Target, the self-protective colicin-like immunity protein from unclassified Butyrivibrio: MEKVLGLFKELLQFFKNYGDSRITPQYKSLQGAIEYLESDALEEDKVDCIEACYRSLYPPREGLSEFYVFNKDADRMNEINSELERIKGELGRAVAAVLDQ

Starting nanobody, numbered sequentially along its chain: DVQLVESGGGVVQPGGSLRLSCVASGYTIIGSDLGWYRQAPGKEREKVAHIFAFGLTSYADSAKGRFTISRDESKNTVYLQMNSLRPEDTAAYYCRAYDLRDIALYWGQGTLVTVSS

Folding the sequences together gives this model.
């Protein structure tokens, strides 16, 4: 639970720094999920929230499957997108661990 | 003060559809955590669908692809559209609201859905 919350916060901050209108729905979903996970909601509802938020990050089109940050400096561009891929990988594993429990 | 009133249940053939409604009074659903649960005879109550205040939805595996939860804040109402109904969907269906502002859980009285040939 806490690990997923931390990774949702990392991703939200990434979107604040580098996001644009392509991921506005994902940004809003992350904001809502983070607030919900920090609330006095029932634990089973928080698990459902994690699943719903994660699913919303990967819609059939657009979302994280298609998101890429452009930067005219190739080294900076690689650095930014490598950070995104790290967050995505860690998040997928953390969510899977919560949902298996 | 707070009441949740379900309606729209009934008897339907397998493969049919029903739309359940839950009207709230004494309570605004704006900003609320809403859900539908069901209980078949001799079984424990189980979650069917959930809609979070921020708009995302979650479904039990048995409901995915067939049921859709939605809400109309102007009517203070939450809905469950049930399609491709099966005999195993036969149950009493209950609306649930969880008020995070007051840490309060509210239940409706239920509406009966019977799916039989």
């Amino acid at each position: 639970m806490e690990k997923v919350l931390g990774l949702f916060k990392e991703l939200l901050q990434f979107f604040k720094n580098y996001g644009d209108s392509r991921i506005t729905p994902q940004y809003k979903s992350l904001q809502g999920a983070i607030e919900y996970l920090e609330s006095d909601a029932l634990e089973e509802d928080k698990v459902d929230c994690i699943e719903a938020c994660y699913r919303s990050l990967y819609p059939p089109r657009e979302g994280l499957s298609e998101f890429y940050v452009f930067n005219k400096d190739a080294d900076r561009m690689n650095e930014i997108n490598s950070e995104l891929e790290r967050i995505k990988g860690e998040l997928g594993r953390a969510v899977a661990a919560v949902l298996d429990q | 003060d707070v009441q949740l009133v379900e309606s729209g249940g009934g008897v339907v053939q397998p493969g049919g559809s029903l739309r359940l409604s839950c009207v709230a009074s004494g309570y605004t659903i704006i900003g609320s955590d809403l859900g539908w649960y069901r209980q078949a005879p001799g079984k424990e109550r189980e979650k069917v669908a959930h809609i979070f205040a921020f708009g995302l939805t979650s479904y039990a595996d048995s409901a995915k692809g067939r049921f859709t939860i939605s809400r109309d804040e102007s009517k203070n109402t939450v809905y469950l559209q049930m399609n491709s109904l099966r005999p195993e969907d036969t149950a009493a269906y209950y609306c649930r609201a969880y008020d995070l502002r007051d840490i309060a859980l509210y239940w409706g009285q239920g509406t009966l859905v019977t799916v039989s040939s």

All structures and effects on binding described here were computed, not measured.

## Trial 1: F54Y

The modeled complex suggested that F54Y, versus the starting design, greatly loosened binding. In the binder's CDR2, F54 had rested against target helix residues G32, A33, Y36 and C49. With tyrosine there, no reliable binding pose emerged. Tyrosine adds only a hydroxyl, so this largely nonpolar patch probably lacked either the room or a hydrogen-bond partner for it.

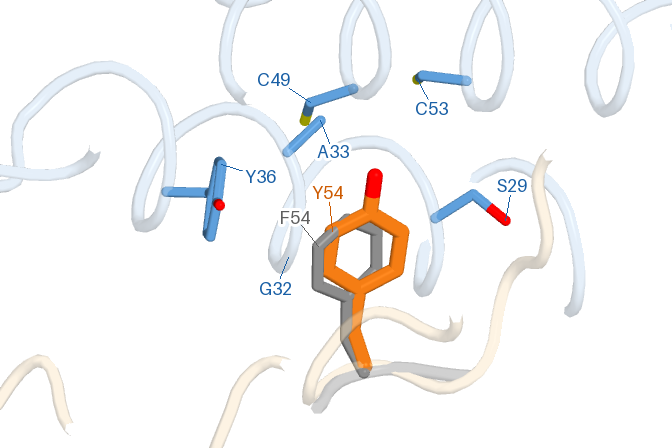
F54Y, with the old side chain gray, the new one orange, and target S29, G32, A33, Y36, C49 and C53 blue. Each close-up shows one of several predicted models, with close polar atoms joined by dashes; the text follows the consensus of the predictions, so the two can differ.

## Trial 2: D102T

In a word, predicted binding with D102T was better. Neither aspartate nor threonine at this CDR3 position kept up a contact with the target, so contacts did not explain the gain. Removing a negative charge may have eased the approach to an acidic site that includes target D40, D45 and D48. D102T was carried forward in the running best.

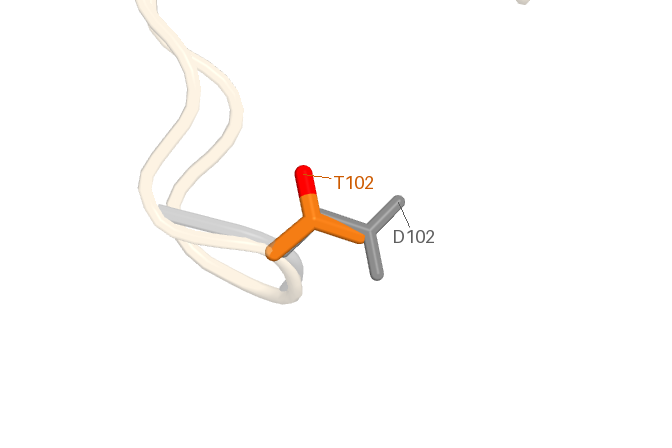
D102T, with no target residue near enough to be drawn.

## Trial 3: T57M+Y98N

The computed outcome of T57M+Y98N for engagement of the target was a loss. Binder position 57, in CDR2, only grazed target A52 before and after. In CDR3, Y98 had hydrogen-bonded to the backbone of target D40, whereas the shorter asparagine merely brushed target D45. The missing bond seemed the likelier cause, though the mutations were not tested separately.

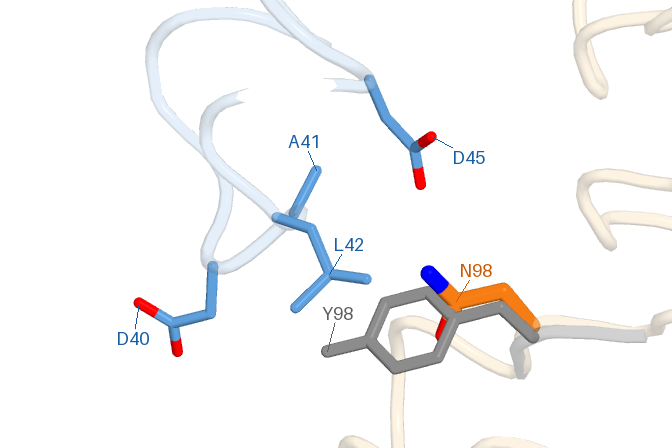
Y98N with target D40, A41, L42 and D45.

## Trial 4: H50E+I103Y

The predicted binding outlook for H50E+I103Y was strongly negative. Binder H50 in CDR2 had lain against target D45, and I103 in CDR3 against target D40. The variant could not be placed with confidence. Glutamate beside D45 would be expected to repel it, and tyrosine might have crowded D40, but either mutation could have been responsible.

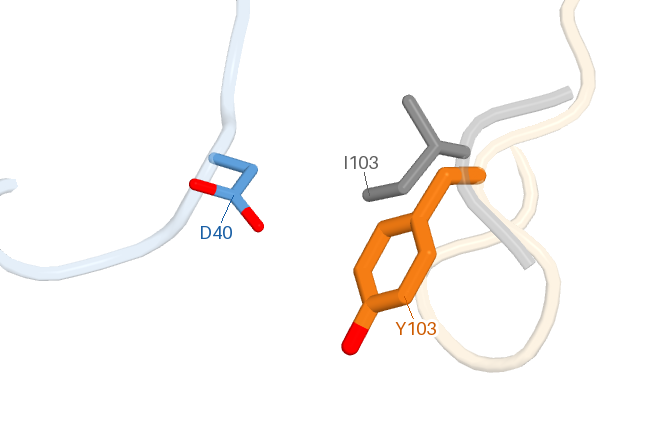
I103Y laid onto the earlier design's pose, with target D40.

## Trial 5: I103A

Per the model, binding after I103A moved neither up nor down to any clear degree. Alanine gave up the contact that binder I103 had made with target D40, which suggested that a hydrocarbon side chain against this charged loop residue had contributed little. The running best kept isoleucine.

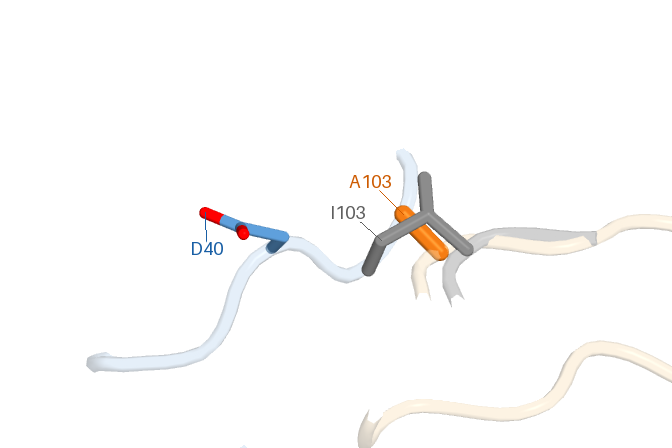
I103A with target D40.

## Trial 6: Y98L

The modeled complex indicated that Y98L loosened binding sharply versus the running best. The binder lost its hydrogen bond to the backbone of target D40, and leucine found no lasting contact in its place. Leucine is shorter than tyrosine and has no polar tip, so reach and hydrogen bonding may both have mattered at this target loop.

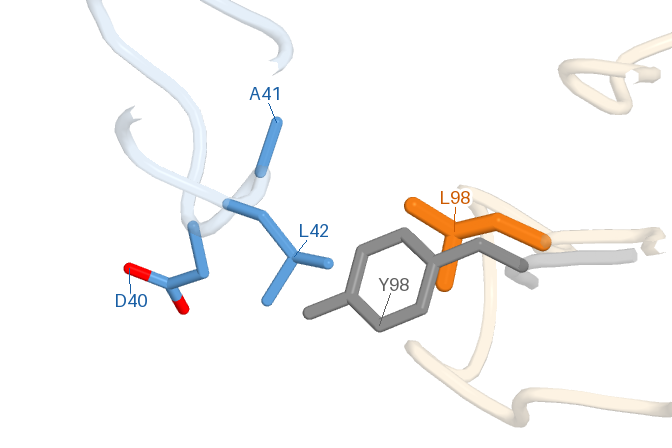
Y98L with target D40, A41 and L42.

## Trial 7: L56K

Summed up briefly, predicted binding with L56K was much worse. L56 in the binder's CDR2 had nestled against target A52 and C53, and the lysine variant had no dependable pose. Those small, nonpolar helix residues would offer little to repay the cost of stripping water from a charged amine, even on an acidic target.

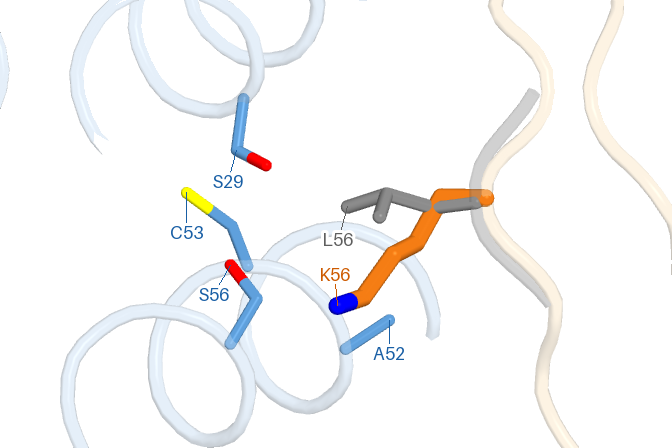
L56K laid onto the earlier design's pose, with target S29, A52, C53 and S56.

## Trial 8: F54L

The outcome of F54L for modeled engagement of the target was a large loss. The binder's phenyl ring had covered target G32, A33, Y36 and C49, and with leucine the binder's placement became uncertain. Hydrophobic character alone was apparently not enough. A flat ring probably fitted the shallow surface over glycine and alanine better than a smaller, branched side chain.

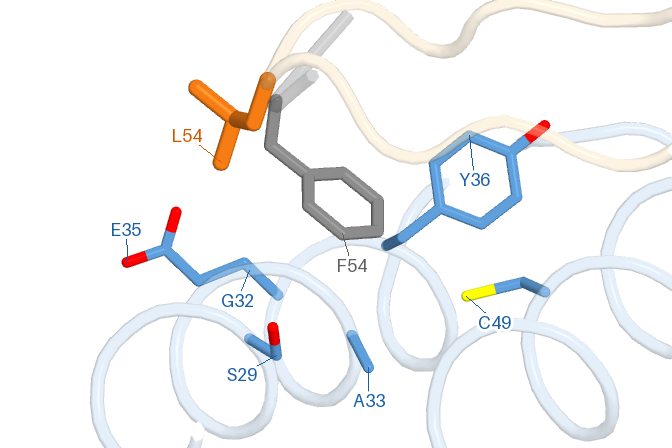
F54L laid onto the earlier design's pose, with target S29, G32, A33, E35, Y36 and C49.

## Trial 9: F52L+F54E

For F52L+F54E, the computed binding outlook was heavily negative. Binder F52 had sat against target Y36, D48 and C49, next to the patch covered by binder F54. The variant took a different pose, in which L52 touched target R93 and E54 formed a salt bridge with it. Losing both CDR2 rings and adding a charge probably made the original site untenable, and the new contacts did not compensate.

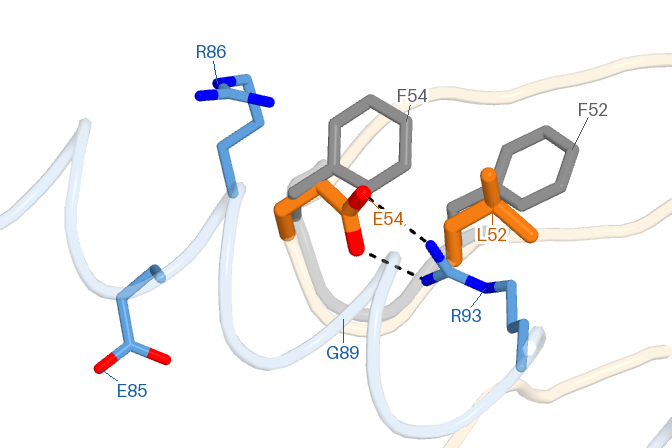
F52L+F54E, with the old binder laid onto the new pose beside target E85, R86, G89 and R93.

## Trial 10: F52Y+A53F

Per the model, binding after F52Y+A53F moved upward relative to the running best. Binder Y52 kept the ring contacts with target Y36, D48 and C49, and added hydrogen bonds to D48 and to the backbone of target D45 and C49. Binder A53 had made no persistent contact, while F53 reached target E35 and Y36. Elsewhere, binder S58 gained a hydrogen bond to target D48, and binder K64 lost a salt bridge with target E51.

A hydroxyl with polar partners and an extra ring against the helix could each have helped, and their shares were not separated. Both mutations joined D102T in the running best.

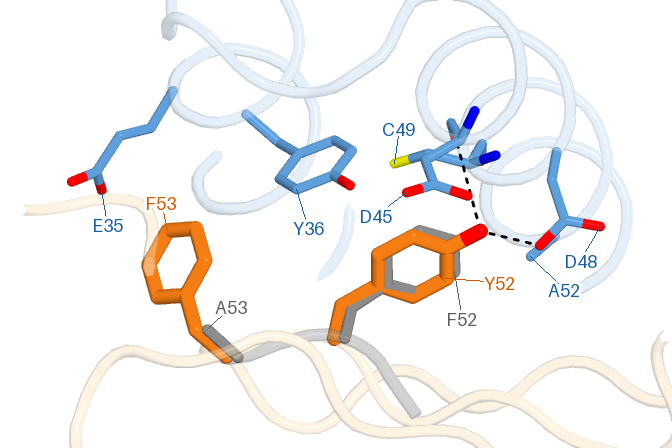
F52Y+A53F with target E35, Y36, D45, D48, C49 and A52.

## Trial 11: L56Q

Modeling suggested that L56Q greatly weakened binding versus the running best. Binder L56 had still been in contact with target A52 and C53, and glutamine left no convincing pose. Because glutamine is neutral, charge alone could not account for the results at this position. Polarity or the loss of leucine's shape could explain both this variant and L56K.

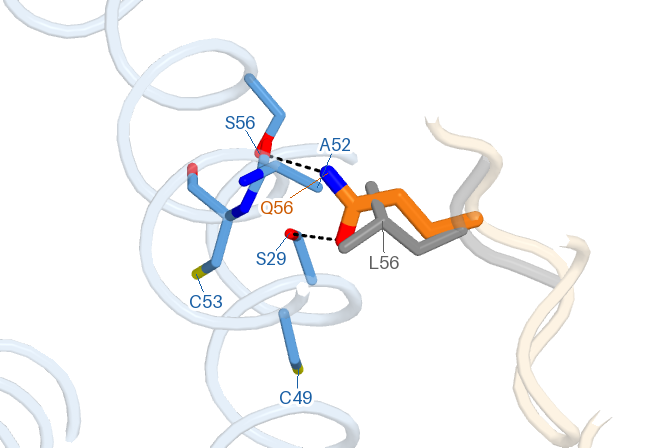
L56Q with target S29, C49, A52, C53 and S56.

## Trial 12: R96K+Y98F

In short, the prediction for R96K+Y98F was far worse binding. In the binder's CDR3, lysine preserved the salt bridge from position 96 to target D45. Y98 had hydrogen-bonded to the backbone of target D40 and leaned on target A41 and L42, but F98 only skimmed D40 and A41. The missing hydroxyl was a plausible cause, consistent with Y98L, although lysine may also have been a poor substitute for arginine.

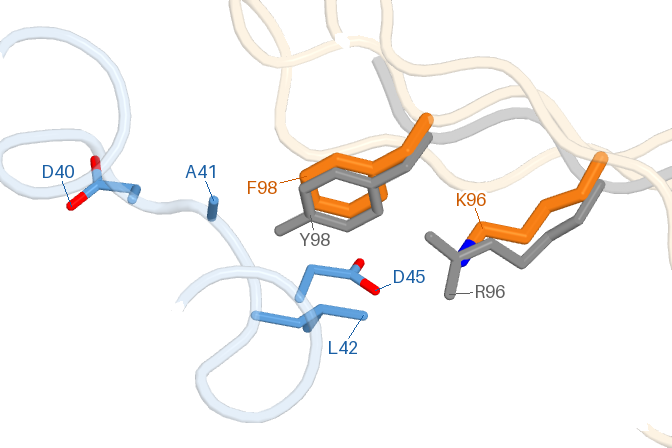
R96K+Y98F with target D40, A41, L42 and D45.

## Trial 13: L56F

The predicted result of L56F for target engagement was a steep loss. Where binder L56 had fitted against target A52 and C53, phenylalanine yielded no well-defined complex. The ring was nonpolar but perhaps too bulky. Together with the lysine and glutamine variants, this pointed to a need for leucine's size and shape as well as its hydrophobicity.

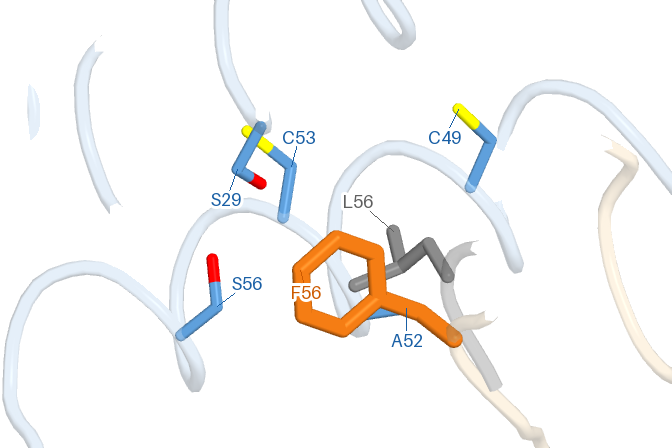
L56F with target S29, C49, A52, C53 and S56.

## Trial 14: G31N

The modeled binding outlook for G31N was about neutral. Neither glycine nor asparagine at this CDR1 position engaged the target consistently, so the added side chain probably lay clear of the interface. The running best retained glycine.

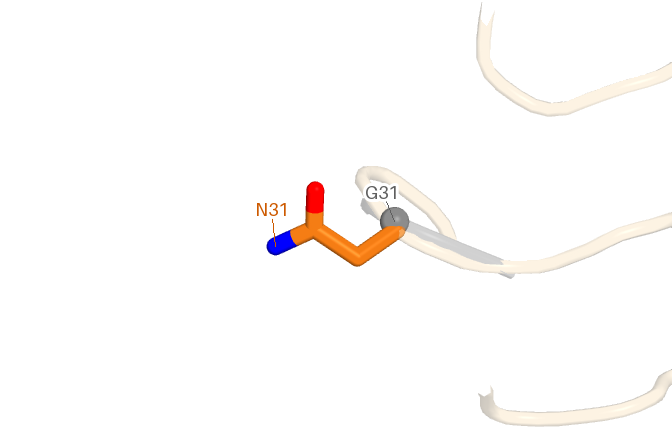
G31N, with no target residue near enough to be drawn.

## Trial 15: R96Q

According to the model, binding after R96Q moved far downward from the running best. Binder R96 had formed a salt bridge with target D45, which neutral glutamine cannot do, and no trustworthy pose was found. The positive charge may also have offset repulsion between target D45 and the binder's nearby D33.

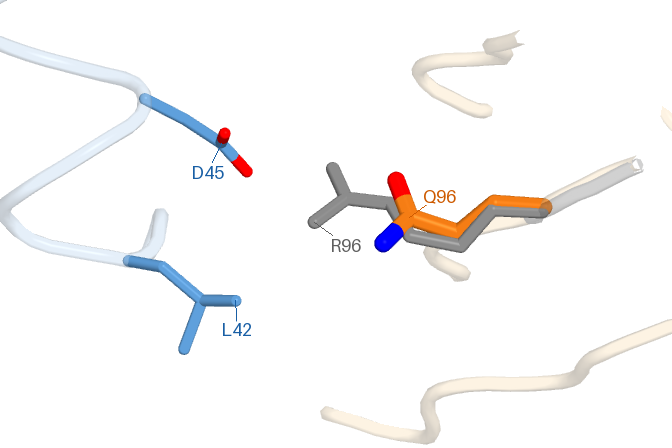
R96Q laid onto the earlier design's pose, with target L42 and D45.

## Trial 16: I30S+L100Q

The modeled complex suggested that I30S+L100Q loosened binding versus the running best. Binder position 30, in CDR1, had no sustained target contact with either residue. In CDR3, L100 had lain against target Y36 and A41, while Q100 instead hydrogen-bonded to target S39. That bond may have been worth less than the nonpolar contact it replaced, though an indirect effect of I30S on CDR1 could not be excluded.

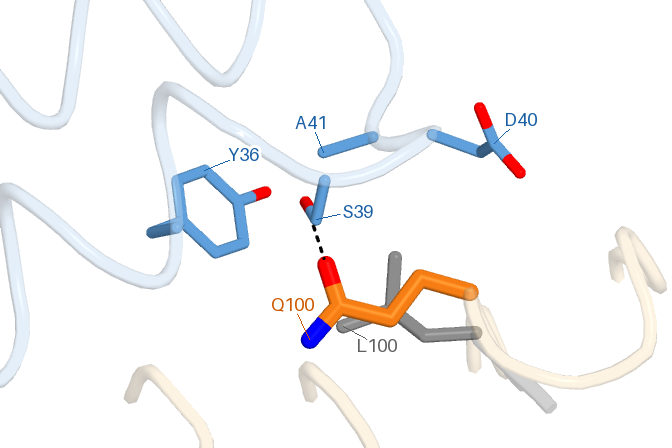
L100Q with target Y36, S39, D40 and A41.

## Trial 17: Y52T

Put briefly, computed binding with Y52T was much worse. Binder Y52 had pressed against target Y36, D48 and C49 while hydrogen-bonding to D48 and the backbone of target D45 and C49. The threonine variant settled into no reliable pose. Threonine also carries a hydroxyl, but it lacks the ring and was probably too short to reach the same partners.

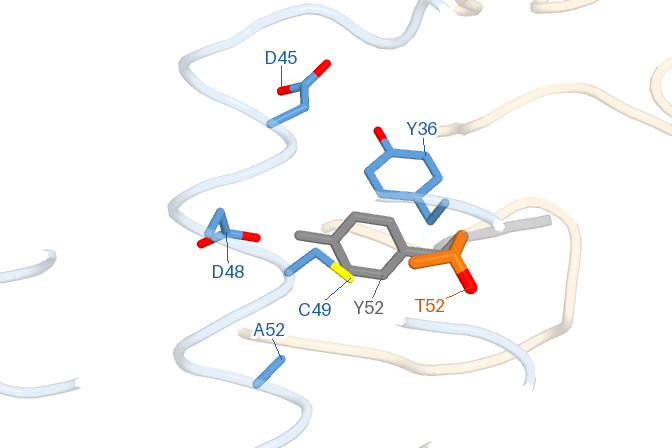
Y52T laid onto the earlier design's pose, with target Y36, D45, D48, C49 and A52.

## The resulting design

The best design overall carried F52Y+A53F+D102T: DVQLVESGGGVVQPGGSLRLSCVASGYTIIGSDLGWYRQAPGKEREKVAHIYFFGLTSYADSAKGRFTISRDESKNTVYLQMNSLRPEDTAAYYCRAYDLRTIALYWGQGTLVTVSS

It was predicted to bind far better than the starting nanobody, with moderate confidence in the modeled interface.

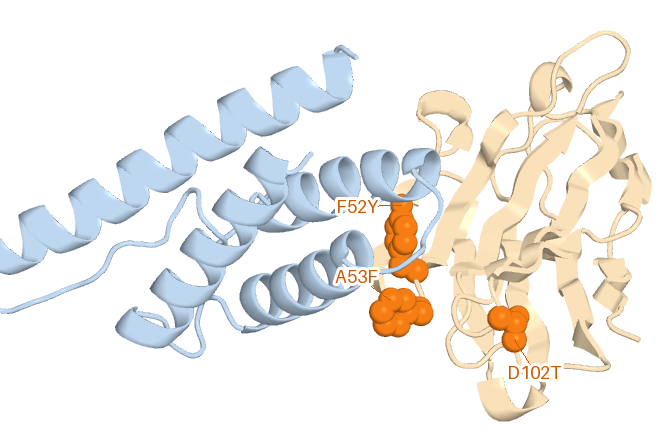
The whole final complex, with the target pale blue, the binder pale orange, and the side chains changed by F52Y+A53F+D102T as orange spheres.

## What this target wants from a binder

The predictions favored a closely fitted, largely aromatic CDR2 against the target's helical surface around Y36 and C49. Binder position 54 did best with phenylalanine, over tyrosine or leucine, and position 56 with leucine, over charged, polar or bulkier side chains. Y52 supplied both ring contacts and hydrogen bonds, and was favored together with F53. The same added hydroxyl thus found partners at position 52 but was heavily penalized at position 54.

In CDR3, the predictions favored a positive charge at position 96 opposite target D45, with arginine the best-supported choice, and tyrosine at 98 to reach the backbone of target D40. Leucine at 100, against target Y36 and A41, had weaker support because it was changed only as part of a pair. Threonine was preferred to aspartate at 102 despite having no steady contact, while positions 31 and 103 tolerated asparagine and alanine, respectively.

The models argued against removing the binder's rings at 52 and 54, putting polar groups on the nonpolar patches under 54 and 56, and giving up the salt bridge at 96 or the hydrogen bond at 98. More tentatively, they also disfavored extra negative charge near the target's aspartates.